Binding a DUF1398 family protein with a minibinder

A phenylalanine on a loop near the end of the target chain sits beside a helix with exposed hydrophobic side chains. Together they form the site considered here, on a DUF1398 family protein, and the binder is a helical design of 85 residues. All structures and binding outcomes below are computed predictions, not measurements.

Target sequence: MIDQNTKTVIEACAQKSHDGLITFPEVLGQLVSVGVQSYFVDYRLAYITYYLNSNEAYQIPTEMPTLPVPSPFKKEEMISAIRRAQGDQVRYPEFLRLTMLAGCVGYTVWITGKHVTYFGAQGETHIEHFPGQ

Starting binder: RRRRRRRSPAARRRRAQIYVQLRAVVELFGFGDGVERAAEAIQREKEASGDDDDDDDVEILRGLLEAQRRNDEALFRRLLEELAA

Modelled complex:
Amino acid sequence: MIDQNTKTVIEACAQKSHDGLITFPEVLGQLVSVGVQSYFVDYRLAYITYYLNSNEAYQIPTEMPTLPVPSPFKKEEMISAIRRAQGDQVRYPEFLRLTMLAGCVGYTVWITGKHVTYFGAQGETHIEHFPGQ
Amino acid sequence: RRRRRRRSPAARRRRAQIYVQLRAVVELFGFGDGVERAAEAIQREKEASGDDDDDDDVEILRGLLEAQRRNDEALFRRLLEELAA
């Protein structure tokens, strides 16, 4: 059974991300502190699923842009959106919109693996490693 | 000489969480802008709360930020371990 503090931290991180009040390193620091191993942001379902070191999962709804049709996967546009987010040029809601327009249907943050995998609707992938250490 | 107060169980838990959060950021992203931003955010939140139990934490966080500004990784890591104590 996932305790209430873990759920509260997870929910706050998600809300603060949408509000532009928290950075990606801060989110990962807080998620590690409550035992999160990875999480998947599902654009089509509009949910985030957090996977804990305990093999439990916790899923919350998330806000997603409304777009009528998935776009073809465009790697160059994906990379552009990611670089703009890394440079604080776009906030998380705009990042979601830009990657969705580039054909992204979701992404998994592999915290212990130190990378993010972005997925297209036909199984396309783009992998972004965390910055050098 | 400043009097040391006993910390409440809640204050100890908050301090331990700060330590785990900042250590995780250093492990994932290294010594740099990411951990500086994380420490700044925690400091702002604690100063806004005004909780006396957090006074030592605010001082340690201030020292962490000064060490980061000076690019003094050894001092930063030593101060980070103070949060674990």

At the start, the binder's first helix makes most of the contacts. Its Val20, Gln21, Ala24 and Val25 lie along the target helix, between Pro25 and Ser33, while its Leu28 and Phe29 reach both that helix and the loop phenylalanine, Phe130. Both chains have a Leu28, so watch which is meant. Each variant is made from the best design so far and compared with it.

1. Problem: Say we engineer F29Y and A38M into the binder. Gain, loss, or no real change in predicted binding? Solution: A large predicted loss. Binder Phe29 starts among target Phe24, Pro25, Leu28, Phe130 and Pro131, while Ala38, on the binder's second helix, grazes target Glu26. The variant has no reliable placement on the target. A hydroxyl may be unwelcome in that oily patch, or methionine may crowd the edge; the two effects cannot be separated.

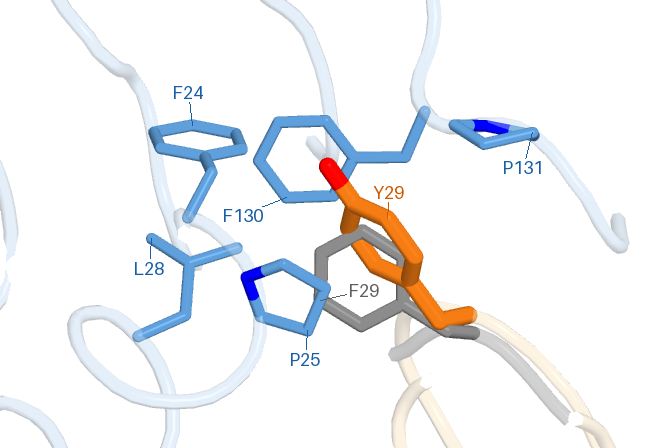
F29Y is shown with the old side chain gray, the new one orange, and target Phe24, Pro25, Leu28, Phe130 and Pro131 blue. Each close-up shows one of several predicted models, with close polar atoms joined by dashes; the text counts only contacts that most of the models share.

2. Problem: What do L28N, R37Q and A41S do to the binder's predicted affinity? Solution: Nothing meaningful; predicted affinity holds steady, and the changes are not kept. Binder Asn28 retains leucine's contacts with target Leu28, Lys114 and Phe130, loses Ile111, and adds a backbone-to-backbone hydrogen bond with Gly132. Binder Gln37 gives up arginine's salt bridge to target Asp88, while Ser41 turns a faint contact with target Glu26 into a hydrogen bond. Gains and losses may cancel.

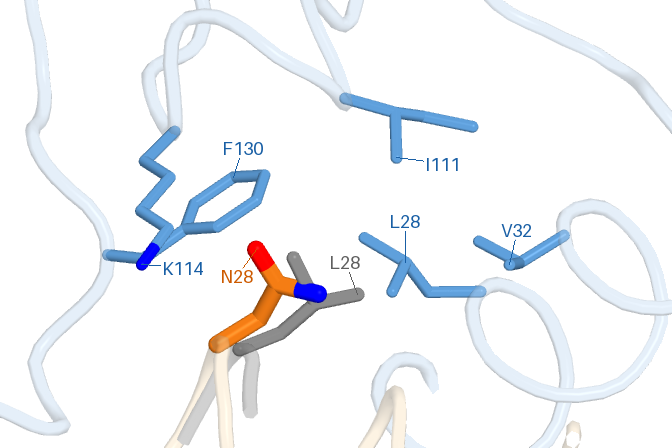
L28N is shown with target Leu28, Val32, Ile111, Lys114 and Phe130.

3. Problem: If the binder carries Q21Y, L28Q and A38N, does its predicted binding get stronger? Solution: No, it is predicted to weaken sharply. Beforehand, binder Gln21 rests on target Gly29 and Gln30, binder Leu28 lies between the target's helix and loops, and Ala38 sits at the rim. Afterward, no dependable complex emerges. Bulk at 21 or polarity at 28 could contribute, though the previous variant tolerates an amide at 28.

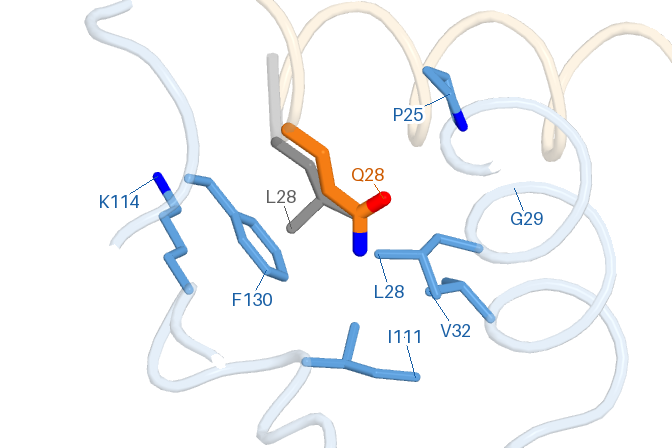
L28Q, laid onto the earlier design's pose, is shown with target residues including Leu28, Ile111, Lys114 and Phe130.

4. Problem: Say we introduce F29V alone. Gain, loss, or no real change? Solution: No real change in predicted binding, so Phe29 stays. Valine still meets target Pro25 and Pro131 but no longer reaches Phe24, Leu28 or Phe130. This suggests that a modest hydrophobic side chain against the prolines is enough here.

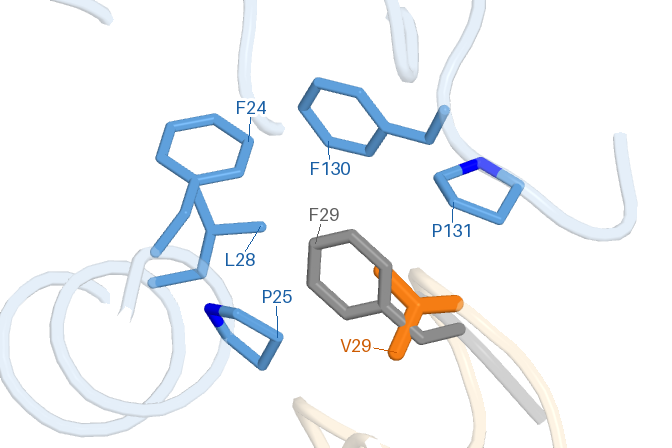
F29V is shown with target Phe24, Pro25, Leu28, Phe130 and Pro131.

5. Problem: What does Y19F do to affinity for the target? Solution: It lowers predicted affinity. Tyr19 belongs to the binder's first helix but has no lasting contact with the target, and yet removing its hydroxyl leaves the binder's placement uncertain. The contacts do not explain this result.

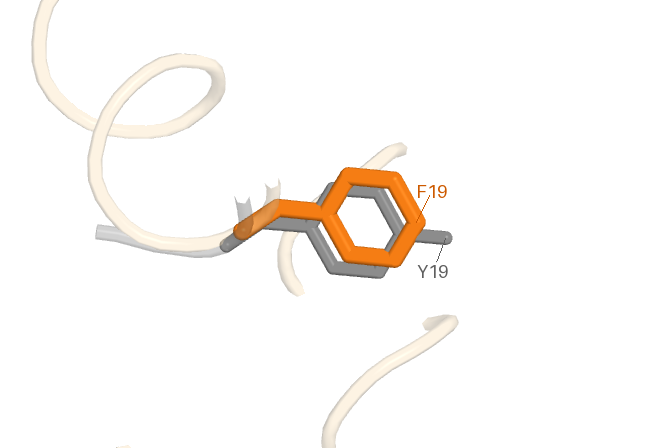
Y19F is shown, with no target residue near enough to draw.

6. Problem: If the binder carries R77K, does its binding get stronger? Solution: No, predicted binding stays about the same. On the binder's fourth helix, neither arginine nor lysine holds a contact with the target, and the positive charge is preserved. The starting binder remains the best design so far.

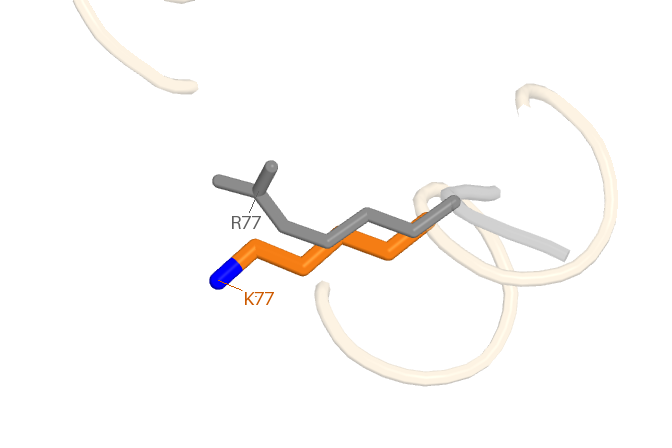
R77K is shown, with no target residue within drawing distance.

7. Problem: Say we combine F29V with G34A. Gain, loss, or no real change? Solution: A loss in predicted binding. Binder Phe29 normally occupies the hydrophobic patch, and Gly34, on the second helix, just brushes target Pro25; the variant finds no convincing fit. Since F29V alone is tolerated, suspicion falls on G34A, at least alongside Val29. There may be too little room for even a methyl group.

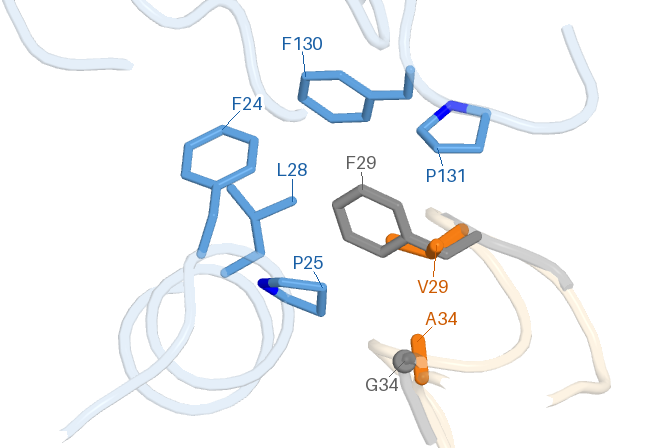
F29V and G34A are shown with target Phe24, Pro25, Leu28, Phe130 and Pro131.

8. Problem: What do E27Q, L28Y and F29Y do to affinity? Solution: They lower predicted affinity greatly. Before the changes, the backbone of binder Glu27 hydrogen-bonds to target Lys114, and the next two residues share target Phe130. With them, the binder cannot be placed with confidence. Adjacent tyrosines may bring hydroxyls into a nonpolar site without partners for them, but no single change is isolated.

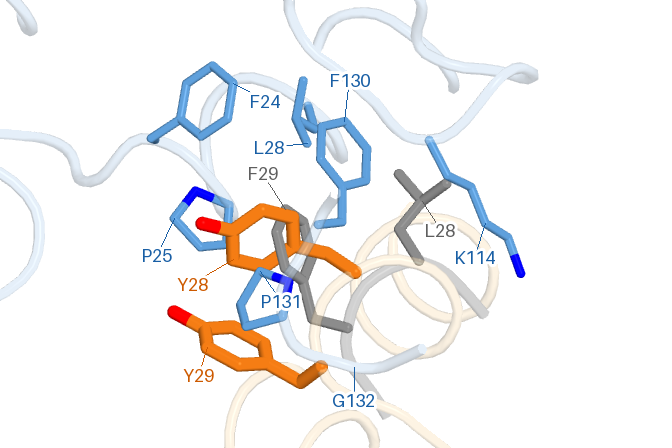
L28Y and F29Y are shown with target residues including Phe24, Pro25, Leu28, Lys114 and Phe130.

9. Problem: If the binder carries A24G, does it bind more strongly? Solution: No, predicted binding becomes far weaker. The methyl group of binder Ala24 sits against target Val32, and without it no trustworthy arrangement appears. Glycine removes that hydrophobic contact and also tends to loosen helices, so either effect may be responsible.

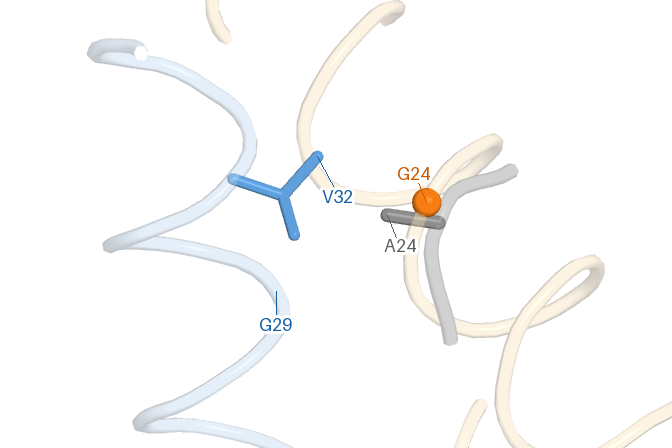
A24G is shown with target Gly29 and Val32.

10. Problem: Say we engineer in Q21Y, G34V and R37Y. Gain, loss, or no real change? Solution: A large loss in predicted binding. The changes replace binder Gln21 against target Gly29 and Gln30, Gly34 beside target Pro25, and Arg37 paired with target Asp88. The resulting complex is too uncertain to read. Crowding at 21 or 34 would fit variants 3 and 7, while variant 2 suggests the salt bridge can be spared.

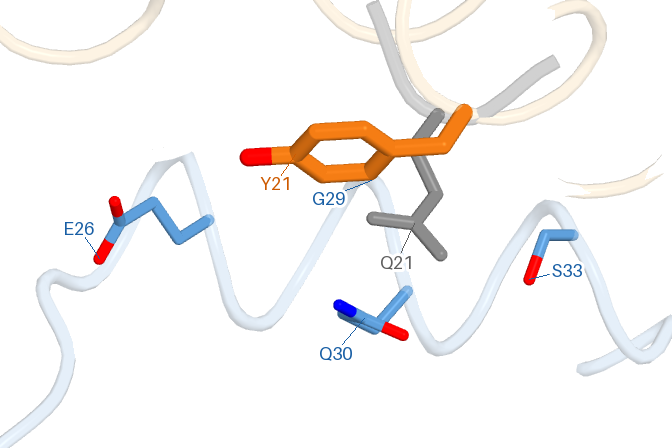
Q21Y is shown with target Glu26, Gly29, Gln30 and Ser33.

11. Problem: What do Q17L, V25Q and E27H do to affinity? Solution: Predicted affinity falls steeply. Originally binder Gln17 skims target Asn5, Val25 leans on target Pro25, and Glu27 bonds through its backbone to target Lys114. The variant has no well-defined binding position. A polar glutamine facing the proline's nonpolar ring is a plausible cause, though the other changes may share the blame.

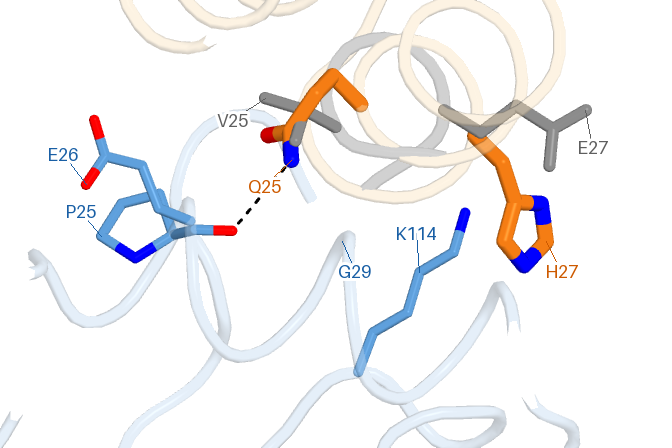
V25Q and E27H are shown with target Pro25, Glu26, Gly29 and Lys114.

12. Problem: If the binder carries L28H, does its binding get stronger? Solution: No, it is predicted to weaken instead. Histidine keeps leucine's contacts with target Leu28, Ile111, Lys114 and Phe130. It even adds a hydrogen bond to the backbone of target Ile111, and its own backbone bonds to target Gln133. The contacts alone do not explain the decline; perhaps these bonds fail to repay the cost of taking this polar ring out of water.

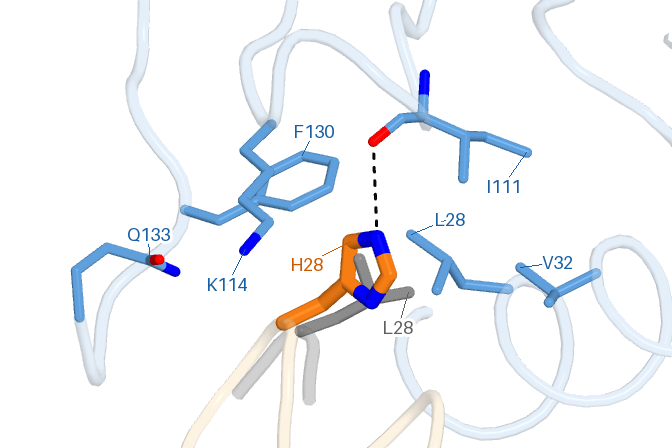
L28H is shown with target Leu28, Val32, Ile111, Lys114, Phe130 and Gln133.

13. Problem: Say we introduce V26Y and E66A. Gain, loss, or no real change? Solution: A gain in predicted binding, and this variant becomes the best design so far. Binder position 26 is on the first helix and 66 on the third, and neither engages the target steadily before or after. The contacts offer no explanation. An effect on the binder's own fold is possible, from either change or both.

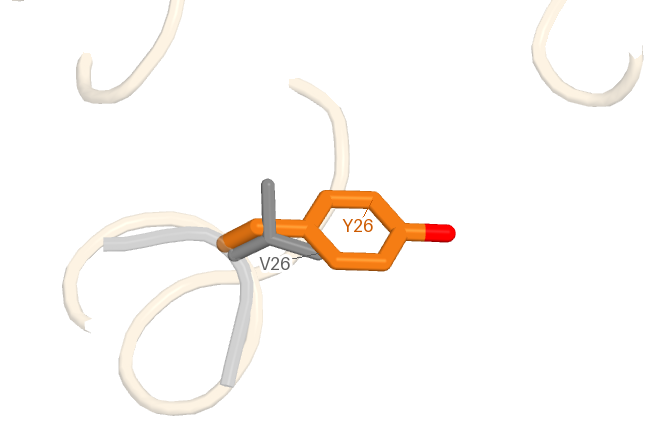
V26Y is shown, with no target residue close enough to include.

14. Problem: What do Q21P, A24L and V25P do to affinity? Solution: They lower predicted affinity by a wide margin. The original residues all face the target helix, around Pro25, Gly29 and Val32, and their replacements yield no credible docked structure. Prolines break a helix's backbone hydrogen bonding, and leucine may overfill the space alanine occupies. Any of these could spoil the fit.

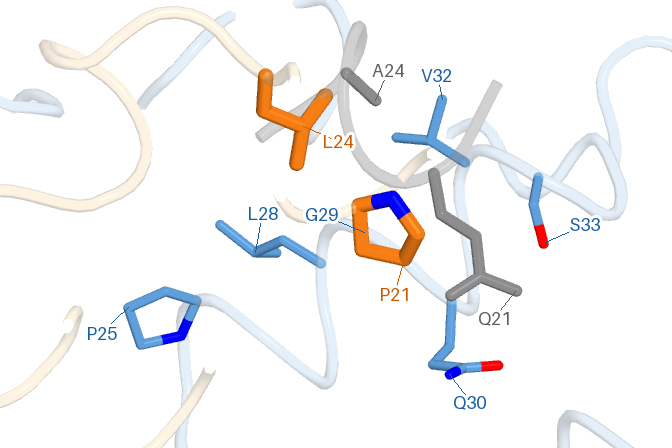
Q21P and A24L are shown with target Pro25, Leu28, Gly29, Gln30, Val32 and Ser33.

15. Problem: If the binder carries L28F, does its binding get stronger? Solution: Yes, it is predicted to get stronger, and the change is carried forward. Binder Phe28 keeps target Leu28, Ile111, Lys114 and Phe130, reaches Val32 as well, and forms a backbone-to-backbone hydrogen bond with Gly132. Nearby, binder Glu27 trades its backbone bond to target Lys114 for packing and a salt bridge with it, while binder Phe29 lets go of target Phe130. A larger nonpolar ring probably fills this pocket more completely.

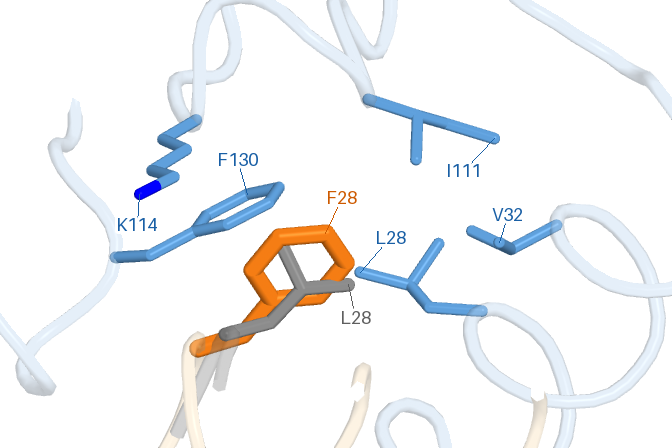
L28F is shown with target Leu28, Val32, Ile111, Lys114 and Phe130.

16. Problem: Say we engineer in Q21A, Q43L and D57T. Gain, loss, or no real change? Solution: A gain in predicted binding, and all three are kept. Binder Gln21 by now touches target Gly29, Gln30 and Ser33, whereas alanine touches only Gly29. Positions 43 and 57, on the binder's second and third helices, make no persistent target contact in either form. A small, helix-favoring residue may sit more comfortably against glycine, but the credit cannot be assigned to Q21A alone.

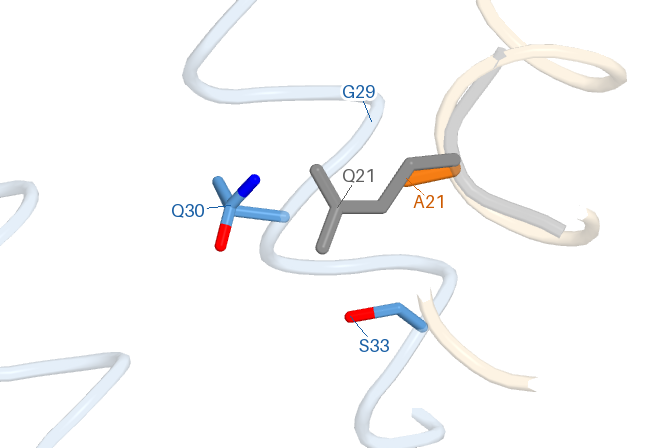
Q21A is shown with target Gly29, Gln30 and Ser33.

The best design overall is variant 16, which carries Q21A, V26Y, L28F, Q43L, D57T and E66A. Its predicted binding is far better than that of the start, and its interface is modelled with confidence.

Final binder: RRRRRRRSPAARRRRAQIYVALRAVYEFFGFGDGVERAAEAILREKEASGDDDDDDTVEILRGLLAAQRRNDEALFRRLLEELAA

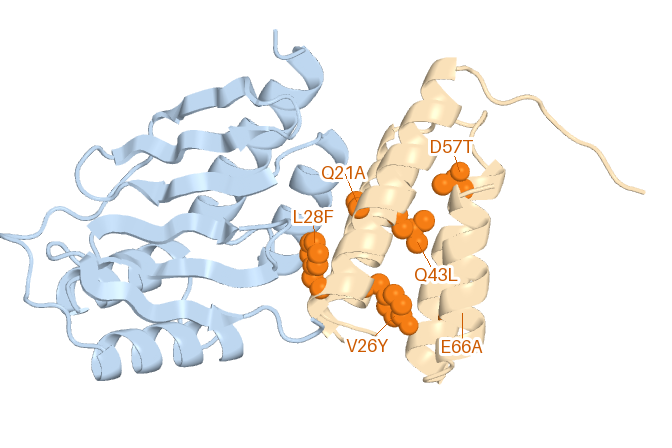
The whole final complex is shown with the target pale blue, the binder pale orange, and side chains that differ from the start as orange spheres.

What does this target want from a binder? The predictions favor an intact helix with a mostly hydrophobic face, carried by binder positions 20, 21, 24, 25, 27, 28 and 29. Compact side chains line the target helix: Val20 against target Val32 and Ser33, Ala21 against Gly29, Ala24 against Val32, and Val25 against Pro25. At binder position 28, phenylalanine is the most favored residue tried, spanning target Leu28, Val32, Ile111, Lys114 and Phe130. Next to it, binder Glu27 offers a negative charge to target Lys114. Binder position 29 suits a nonpolar side chain against target Pro25 and Pro131, with valine doing about as well as phenylalanine in the starting design.

The predictions disfavor glycine at binder position 24, histidine at 28, removal of the Tyr19 hydroxyl, and probably added bulk at 34. Tyrosine at 21, 28 or 29, glutamine at 25, and prolines in the contact helix also warrant caution, though they appear only alongside other changes. Extra hydrogen bonds do not guarantee better predicted binding, and residues that stay off the target can still move it in either direction.